The starting design is a 90-residue minibinder that lays three helices and an acidic loop against its target, a DUF3368 domain-containing protein from Cyanophyceae.

Target: MIVVSDTSPINYLLLIGQIDLLPQLFQQIIIPDVVRDEMLDSLAPPALRQWIVNPPSWLAVRAVSVTDATLNSLDPGEQAAITLAQTLPADLLIIDERLGRNVASDRGIPIIGTLGILDDAASQGLIELADAITRLQKTNFRVSRRIIQKLLEDREKF

Starting binder: QPSSSALTREEFLARLLRRALEYLEQGMSEEDVLFFFFGGADDDDDGDDDEEELKTYWRRFLKRFRRSIRRSLSDDDERWLARFRAYLEQ

This is the structural model for those sequences.
Amino acid sequence: MIVVSDTSPINYLLLIGQIDLLPQLFQQIIIPDVVRDEMLDSLAPPALRQWIVNPPSWLAVRAVSVTDATLNSLDPGEQAAITLAQTLPADLLIIDERLGRNVASDRGIPIIGTLGILDDAASQGLIELADAITRLQKTNFRVSRRIIQKLLEDREKF
Amino acid sequence: QPSSSALTREEFLARLLRRALEYLEQGMSEEDVLFFFFGGADDDDDGDDDEEELKTYWRRFLKRFRRSIRRSLSDDDERWLARFRAYLEQ
Repeated sequence: MIVVSDTSPINYLLLIGQIDLLPQLFQQIIIPDVVRDEMLDSLAPPALRQWIVNPPSWLAVRAVSVTDATLNSLDPGEQAAITLAQTLPADLLIIDERLGRNVASDRGIPIIGTLGILDDAASQGLIELADAITRLQKTNFRVSRRIIQKLLEDREKF
Repeated sequence: QPSSSALTREEFLARLLRRALEYLEQGMSEEDVLFFFFGGADDDDDGDDDEEELKTYWRRFLKRFRRSIRRSLSDDDERWLARFRAYLEQ
């Protein structure tokens, strides 16, 4: 299975200490060079920068030339991730941002966000979903509070 | 147990749908299931603009992978899928 990721899902999985879920679920993740460069940026979280300097063997970086002007409304990383997902082609794009998600969907690219990754990992017995969501709430990750409350209340585990 | 066997796109996507249907069975509303897998670092707090976009995604997903999905579902799953599909067409 060929899986491309944007910056955001990697950032939040790393911040909650769950980056190793990616090779457990997918074996390899591919990112565009632009996405790698976003992680190396001086304004990126220090943990993300330190991690990407010595990338794990399951992370592959690909150079991407974005020539599709219809992508111009998206952030550069999203433009590169969608272009790469179309070019390979990818079986899955891991992406959190609404505009990028909608563009990928319109192009028939299967997508998943960070919550979907955590849910799938929990269904495989790799993590406890409530614990992962609690850690995620301590970051600046934005998700509907209604959905978070429903998930935590239905589990009756805190 | 070997977890190193290659996962196909169809197997993964069917697994996601089964999770959605299980949440419906457990009493989660169709609206909440709609948003569950795609929450992210968006600036919108309520997600109102996302509902029709996510319905469109799910309609396309179910149409595109119809045969692969049906091979993976139990009879009970089919009943919950019919309910979810009816919601998506509203």

The binder's first helix runs from target M1 and F26 toward D119 and D120. Its second meets target I147 and L151, the loop faces target R98, and the third helix lies along target N102 to I111. All structures and binding changes here are a model's predictions, not observations.

The first round logs A41Q, D42G and S72L, and predicted affinity improves greatly. Binder D42 had a salt bridge with target R98 but sat near the like-charged E97. Glycine removes that charge and forms a backbone hydrogen bond with target R142, perhaps helped by its flexibility. Q41 only brushes the target and L72 stays clear. The credit cannot be divided, and all three enter the parent, the best design so far.

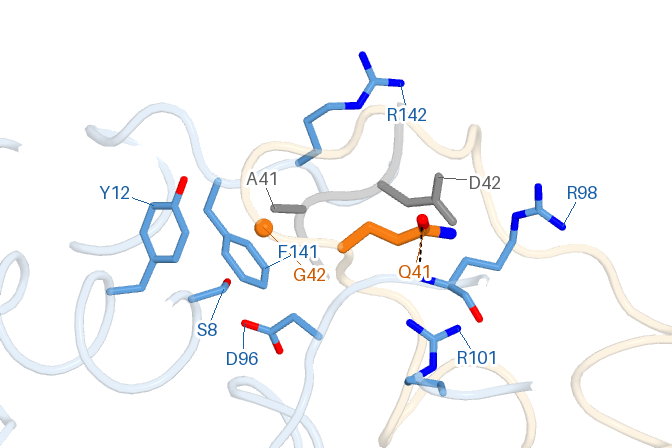
A41Q and D42G near target D96, R98 and R142, with old side chains gray, new ones orange and target residues blue. The close-ups each come from a single predicted structure, whose polar contacts are dashed; the text follows the consensus of the predictions, so the two can differ.

For T8D, L16E and F65P, the summary is a large predicted setback. No reliable pose emerges, so new contacts are unknown. Plausibly, glutamate is unwelcome beside hydrophobic target I111 and I112, while proline disturbs the third helix, where F65 rested against target P110.

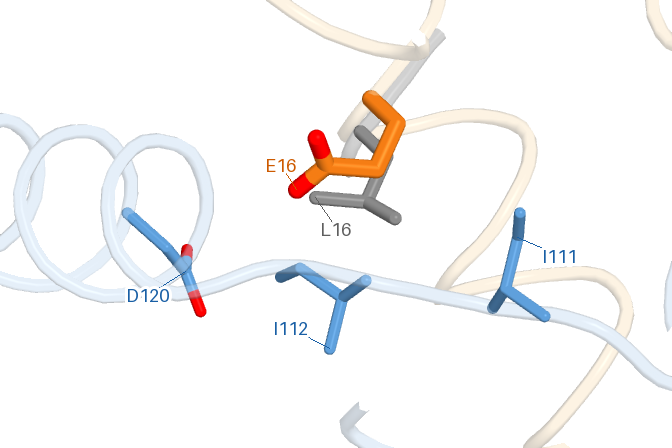
L16E beside target I111, I112 and D120.

F12L with D49Y is predicted to destabilize the complex. The smaller leucine keeps target M1 and L92 but loses F26 and I112, suggesting this patch needs the ring's reach. In the loop, tyrosine gives up D49's salt bridge with target R101.

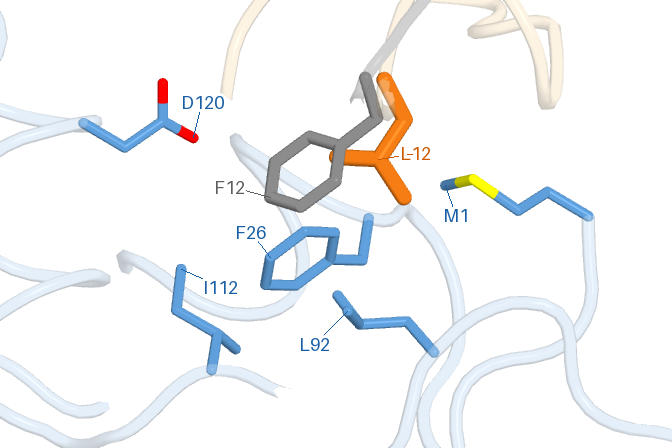
F12L among target M1, F26, L92 and I112.

With T8W, E31V and D44E, modelled affinity worsens sharply. Tryptophan gains contact with target M1, F26 and D91, but valine cannot keep E31's salt bridge to target R146. Position 44 grazes target R142 either way, and binder G42 loses its bond to that residue.

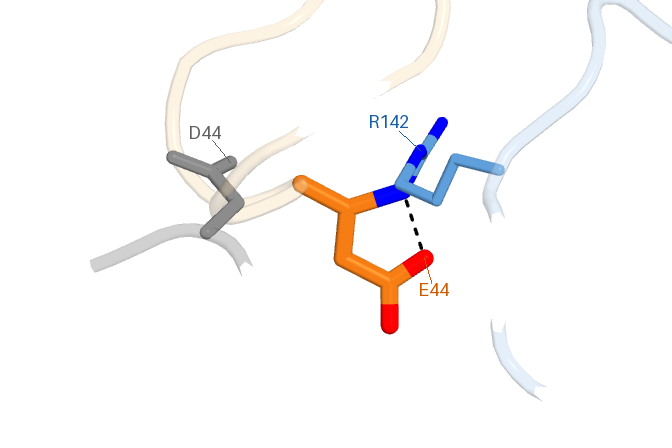
D44E near target R142, with the old binder laid onto the new pose.

L16M, F35Y and Y57W amount to a predicted setback. Methionine reaches target I112, and Y35 still meets target I147. Tryptophan covers target S105 and I111 as Y57 did, but without its hydrogen bond to the I111 backbone. Binder G42 again lets go of target R142.

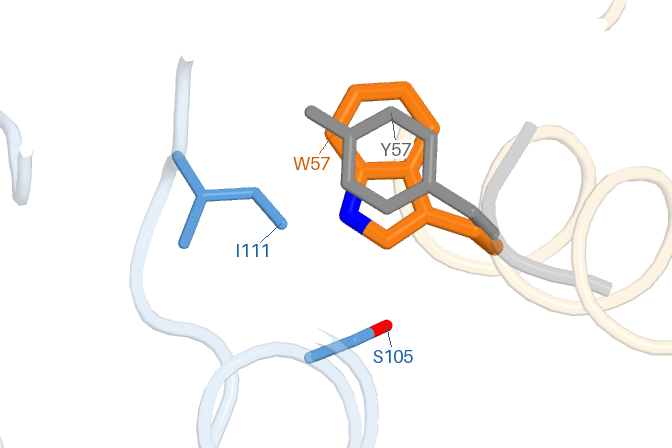
Y57W against target S105 and I111.

D32Q, F37K and R64T destabilize the modelled complex. Glutamine trades a salt bridge with target R146 for contact with K150, and threonine falls short of target G108. Lysine pairs with target D119, but that may not repay the surface F37 covered at target G116 and D119.

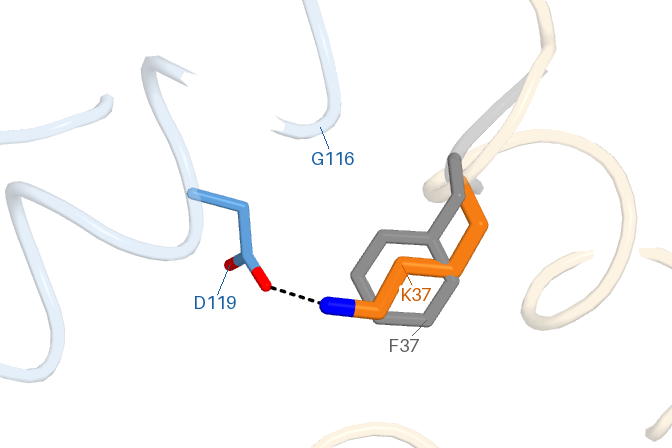
F37K near target G116 and D119.

Next come F36Y and D48P, and predicted affinity improves. On the second helix, F36 lay against target D119 and L151. Tyrosine keeps both, adds L115 and I147, and hydrogen-bonds to D119, a natural fit where a hydrophobic patch borders a carboxylate. Position 48 only skims target R98 either way, so tyrosine is the likelier cause, though it is not tested alone. Both join the parent.

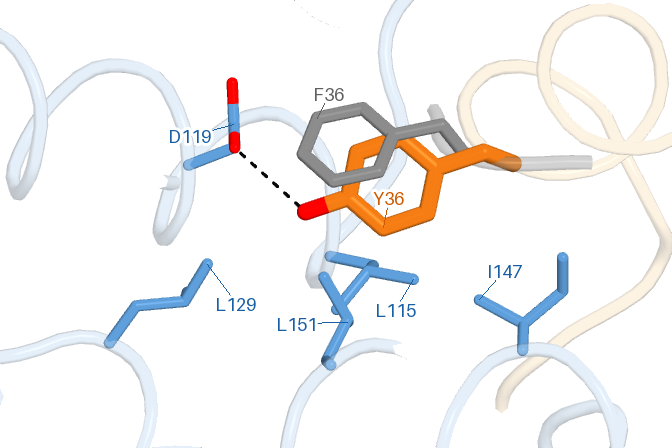
F36Y among target L115, D119, I147 and L151.

The summary for G40S and Y57F is a large computed setback. Residue 57 shifts from target S105 and I111 to P110. Serine meets target R98, while binder D46 loses its hydrogen bonds to target R98 and L99. The loop may have little room for a side chain at 40.

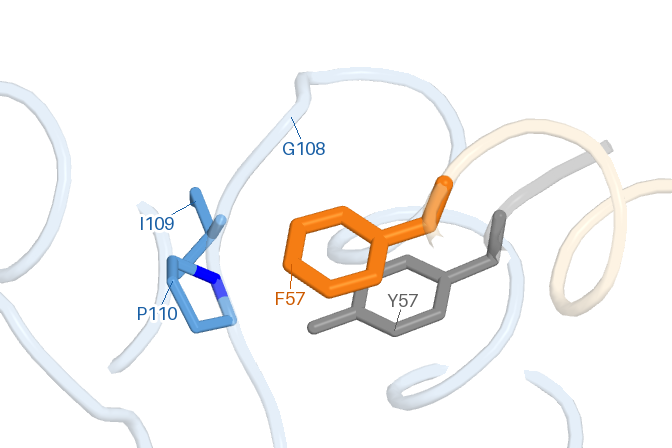
Y57F near target G108, I109 and P110, with the old binder laid onto the new pose.

L7A with Q26S is predicted to destabilize the complex greatly. Alanine loses leucine's hold on target M1 and F26, presumably being too short. Position 26 is marginal, near target K157, before and after. Further off, binder Y36 loses target L115.

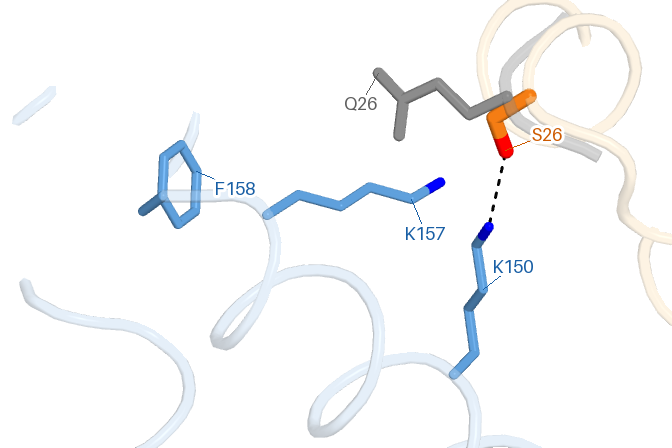
Q26S near target K150, K157 and F158.

Pairing Q26S with Y57F worsens predicted affinity. This time phenylalanine keeps target S105 and I111, and serine remains peripheral, so local contacts explain little. In the loop, binder D44 loses its bond to the target R98 backbone, and binder D43 approaches the like-charged target E97.

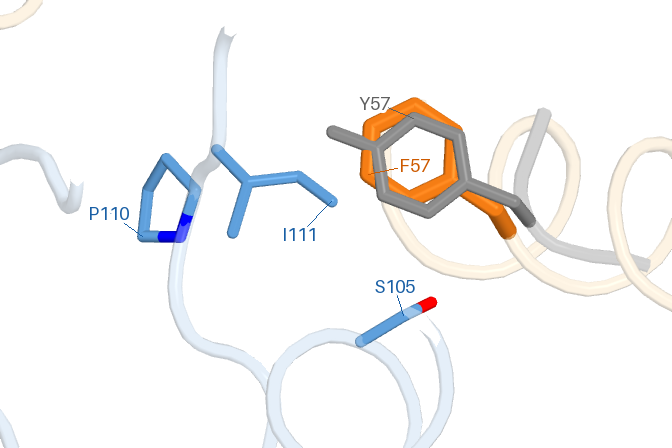
Y57F beside target S105, P110 and I111.

D43A and G47D add up to a predicted setback. Alanine settles against target N140, which aspartate only grazed, and position 47 stays at the fringe of target R98. The cost may be indirect, since binder Y36 loses target L115 and I147.

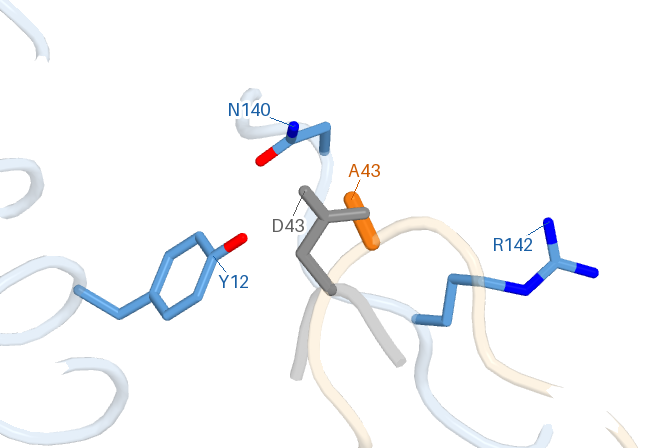
D43A near target Y12, N140 and R142.

G47N with Y57F strongly destabilizes the modelled complex. Asparagine drops glycine's faint contact with target R98, F57 holds target S105 and I111, and binder Y36 again loses target L115 and I147. Y57F has fared badly with each partner, hinting that tyrosine matters. It never appears alone, however, and this parent shows no steady hydrogen bond from Y57 to explain the pattern.

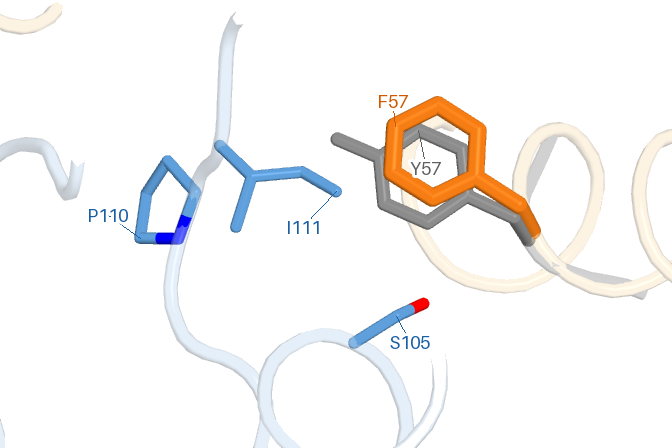
Y57F alongside target S105, P110 and I111.

For L7I, F12P and D44E, predicted affinity falls steeply. Isoleucine loses target M1 and F26, so shape may matter as much as hydrophobicity at 7. Proline loses target I112 and D120 and probably strains the first helix. The longer E44 forfeits hydrogen bonds to target R98 and R142 and lies near the target's acidic D75, E78 and E97.

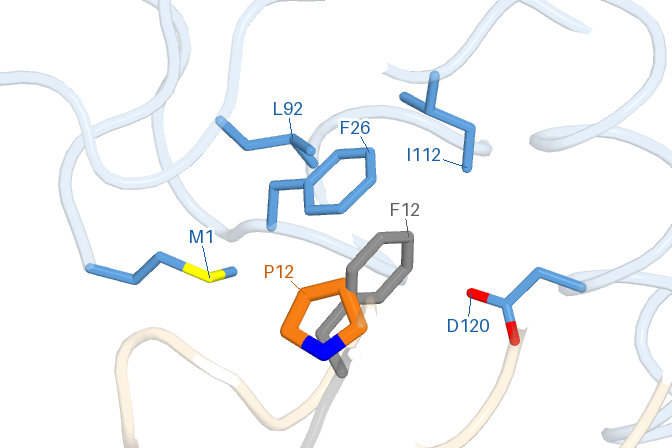
F12P among target M1, F26, L92, I112 and D120.

R15Y and R64N come out as a large predicted setback. Tyrosine hydrogen-bonds to target D120 and S123, but cannot replace arginine's salt bridge to D120 and loses its bond to Q124. Position 64 hardly meets target G108 either way, so the lost charge at 15 is the likelier explanation.

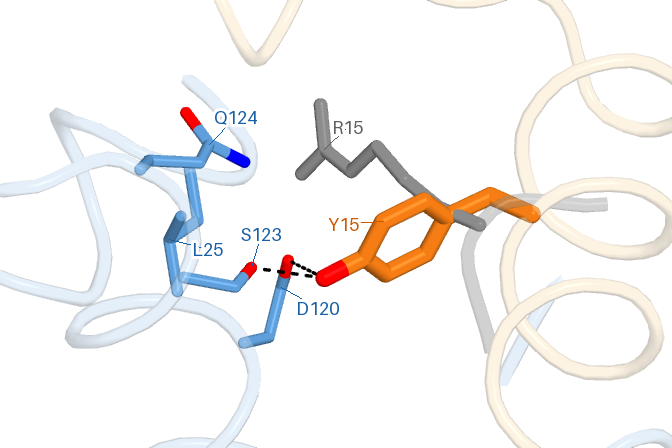
R15Y beside target D120, S123 and Q124.

G40V with Q41N is computed to destabilize the complex. In this parent, Q41 nestles against target D96, G113 and F141 and hydrogen-bonds to the backbone of target T114 and L115. Asparagine, one carbon shorter, keeps only glancing contacts. Valine gains target L115, F141 and V143, apparently without compensating.

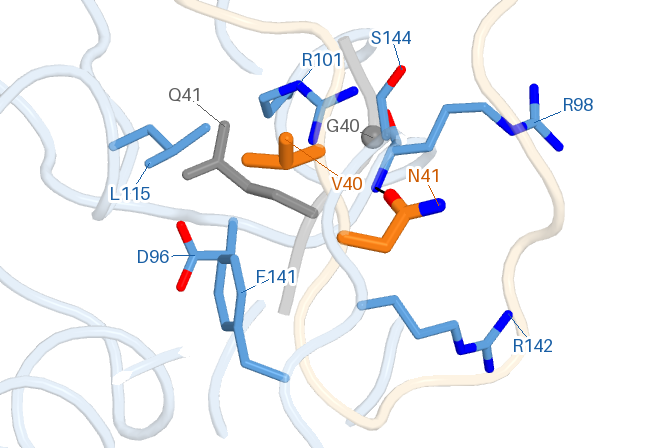
G40V and Q41N near target D96, R101, L115 and F141.

With M28Y and Q41F, predicted affinity worsens. Tyrosine reaches target K150 and D154, where methionine had no lasting contact. Phenylalanine moves to target R142 and has no amide to bond with the T114 and L115 backbone, again suggesting this site suits glutamine.

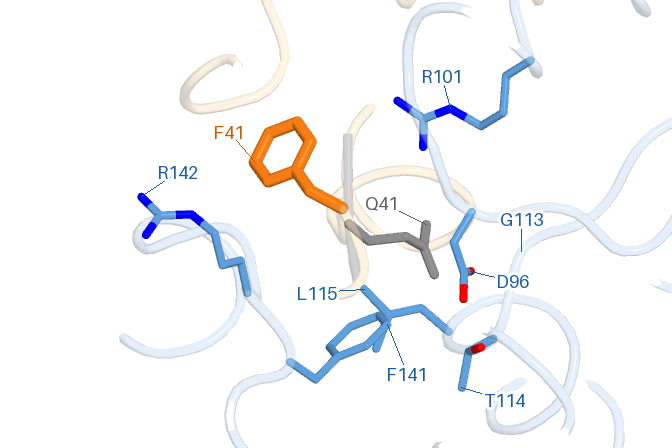
Q41F near target T114, L115, F141 and R142.

The best design overall comes from round seven and carries F36Y, A41Q, D42G, D48P and S72L. It is predicted to bind far better than the start, with a confidently modelled interface.

Final binder: QPSSSALTREEFLARLLRRALEYLEQGMSEEDVLFYFFGGQGDDDDGPDDEEELKTYWRRFLKRFRRSIRRLLSDDDERWLARFRAYLEQ

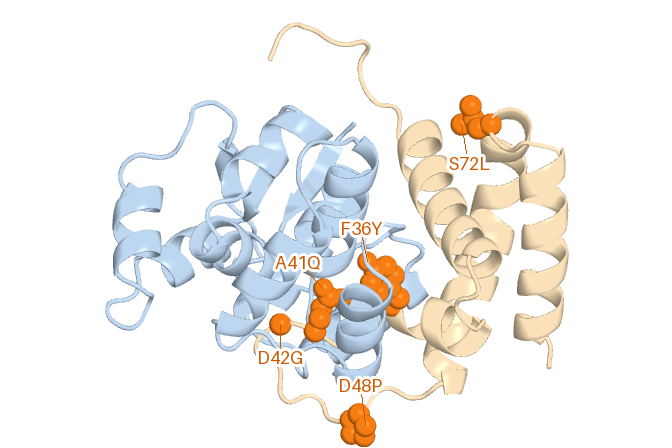
The final complex, target pale blue and binder pale orange, with side chains that differ from the start as orange spheres.

Because replacements came in groups, each positional preference is an inference. The predictions favor binder L7 and F12 for the hydrophobic patch around target M1 and F26, Y36 where target L115, I147 and L151 border D119, and Y57 over target S105 and I111. They favor complementary charges: binder R15 against target D120, and binder D32 and D49 against target R146 and R101. In the binder's loop, they favor glutamine at 41 to reach the target backbone, glycine at 40 and 42, and the short aspartate at 44. They disfavor shrinking the hydrophobic anchors, putting proline at helical contact positions, and trading established salt bridges or loop hydrogen bonds for extra bulk.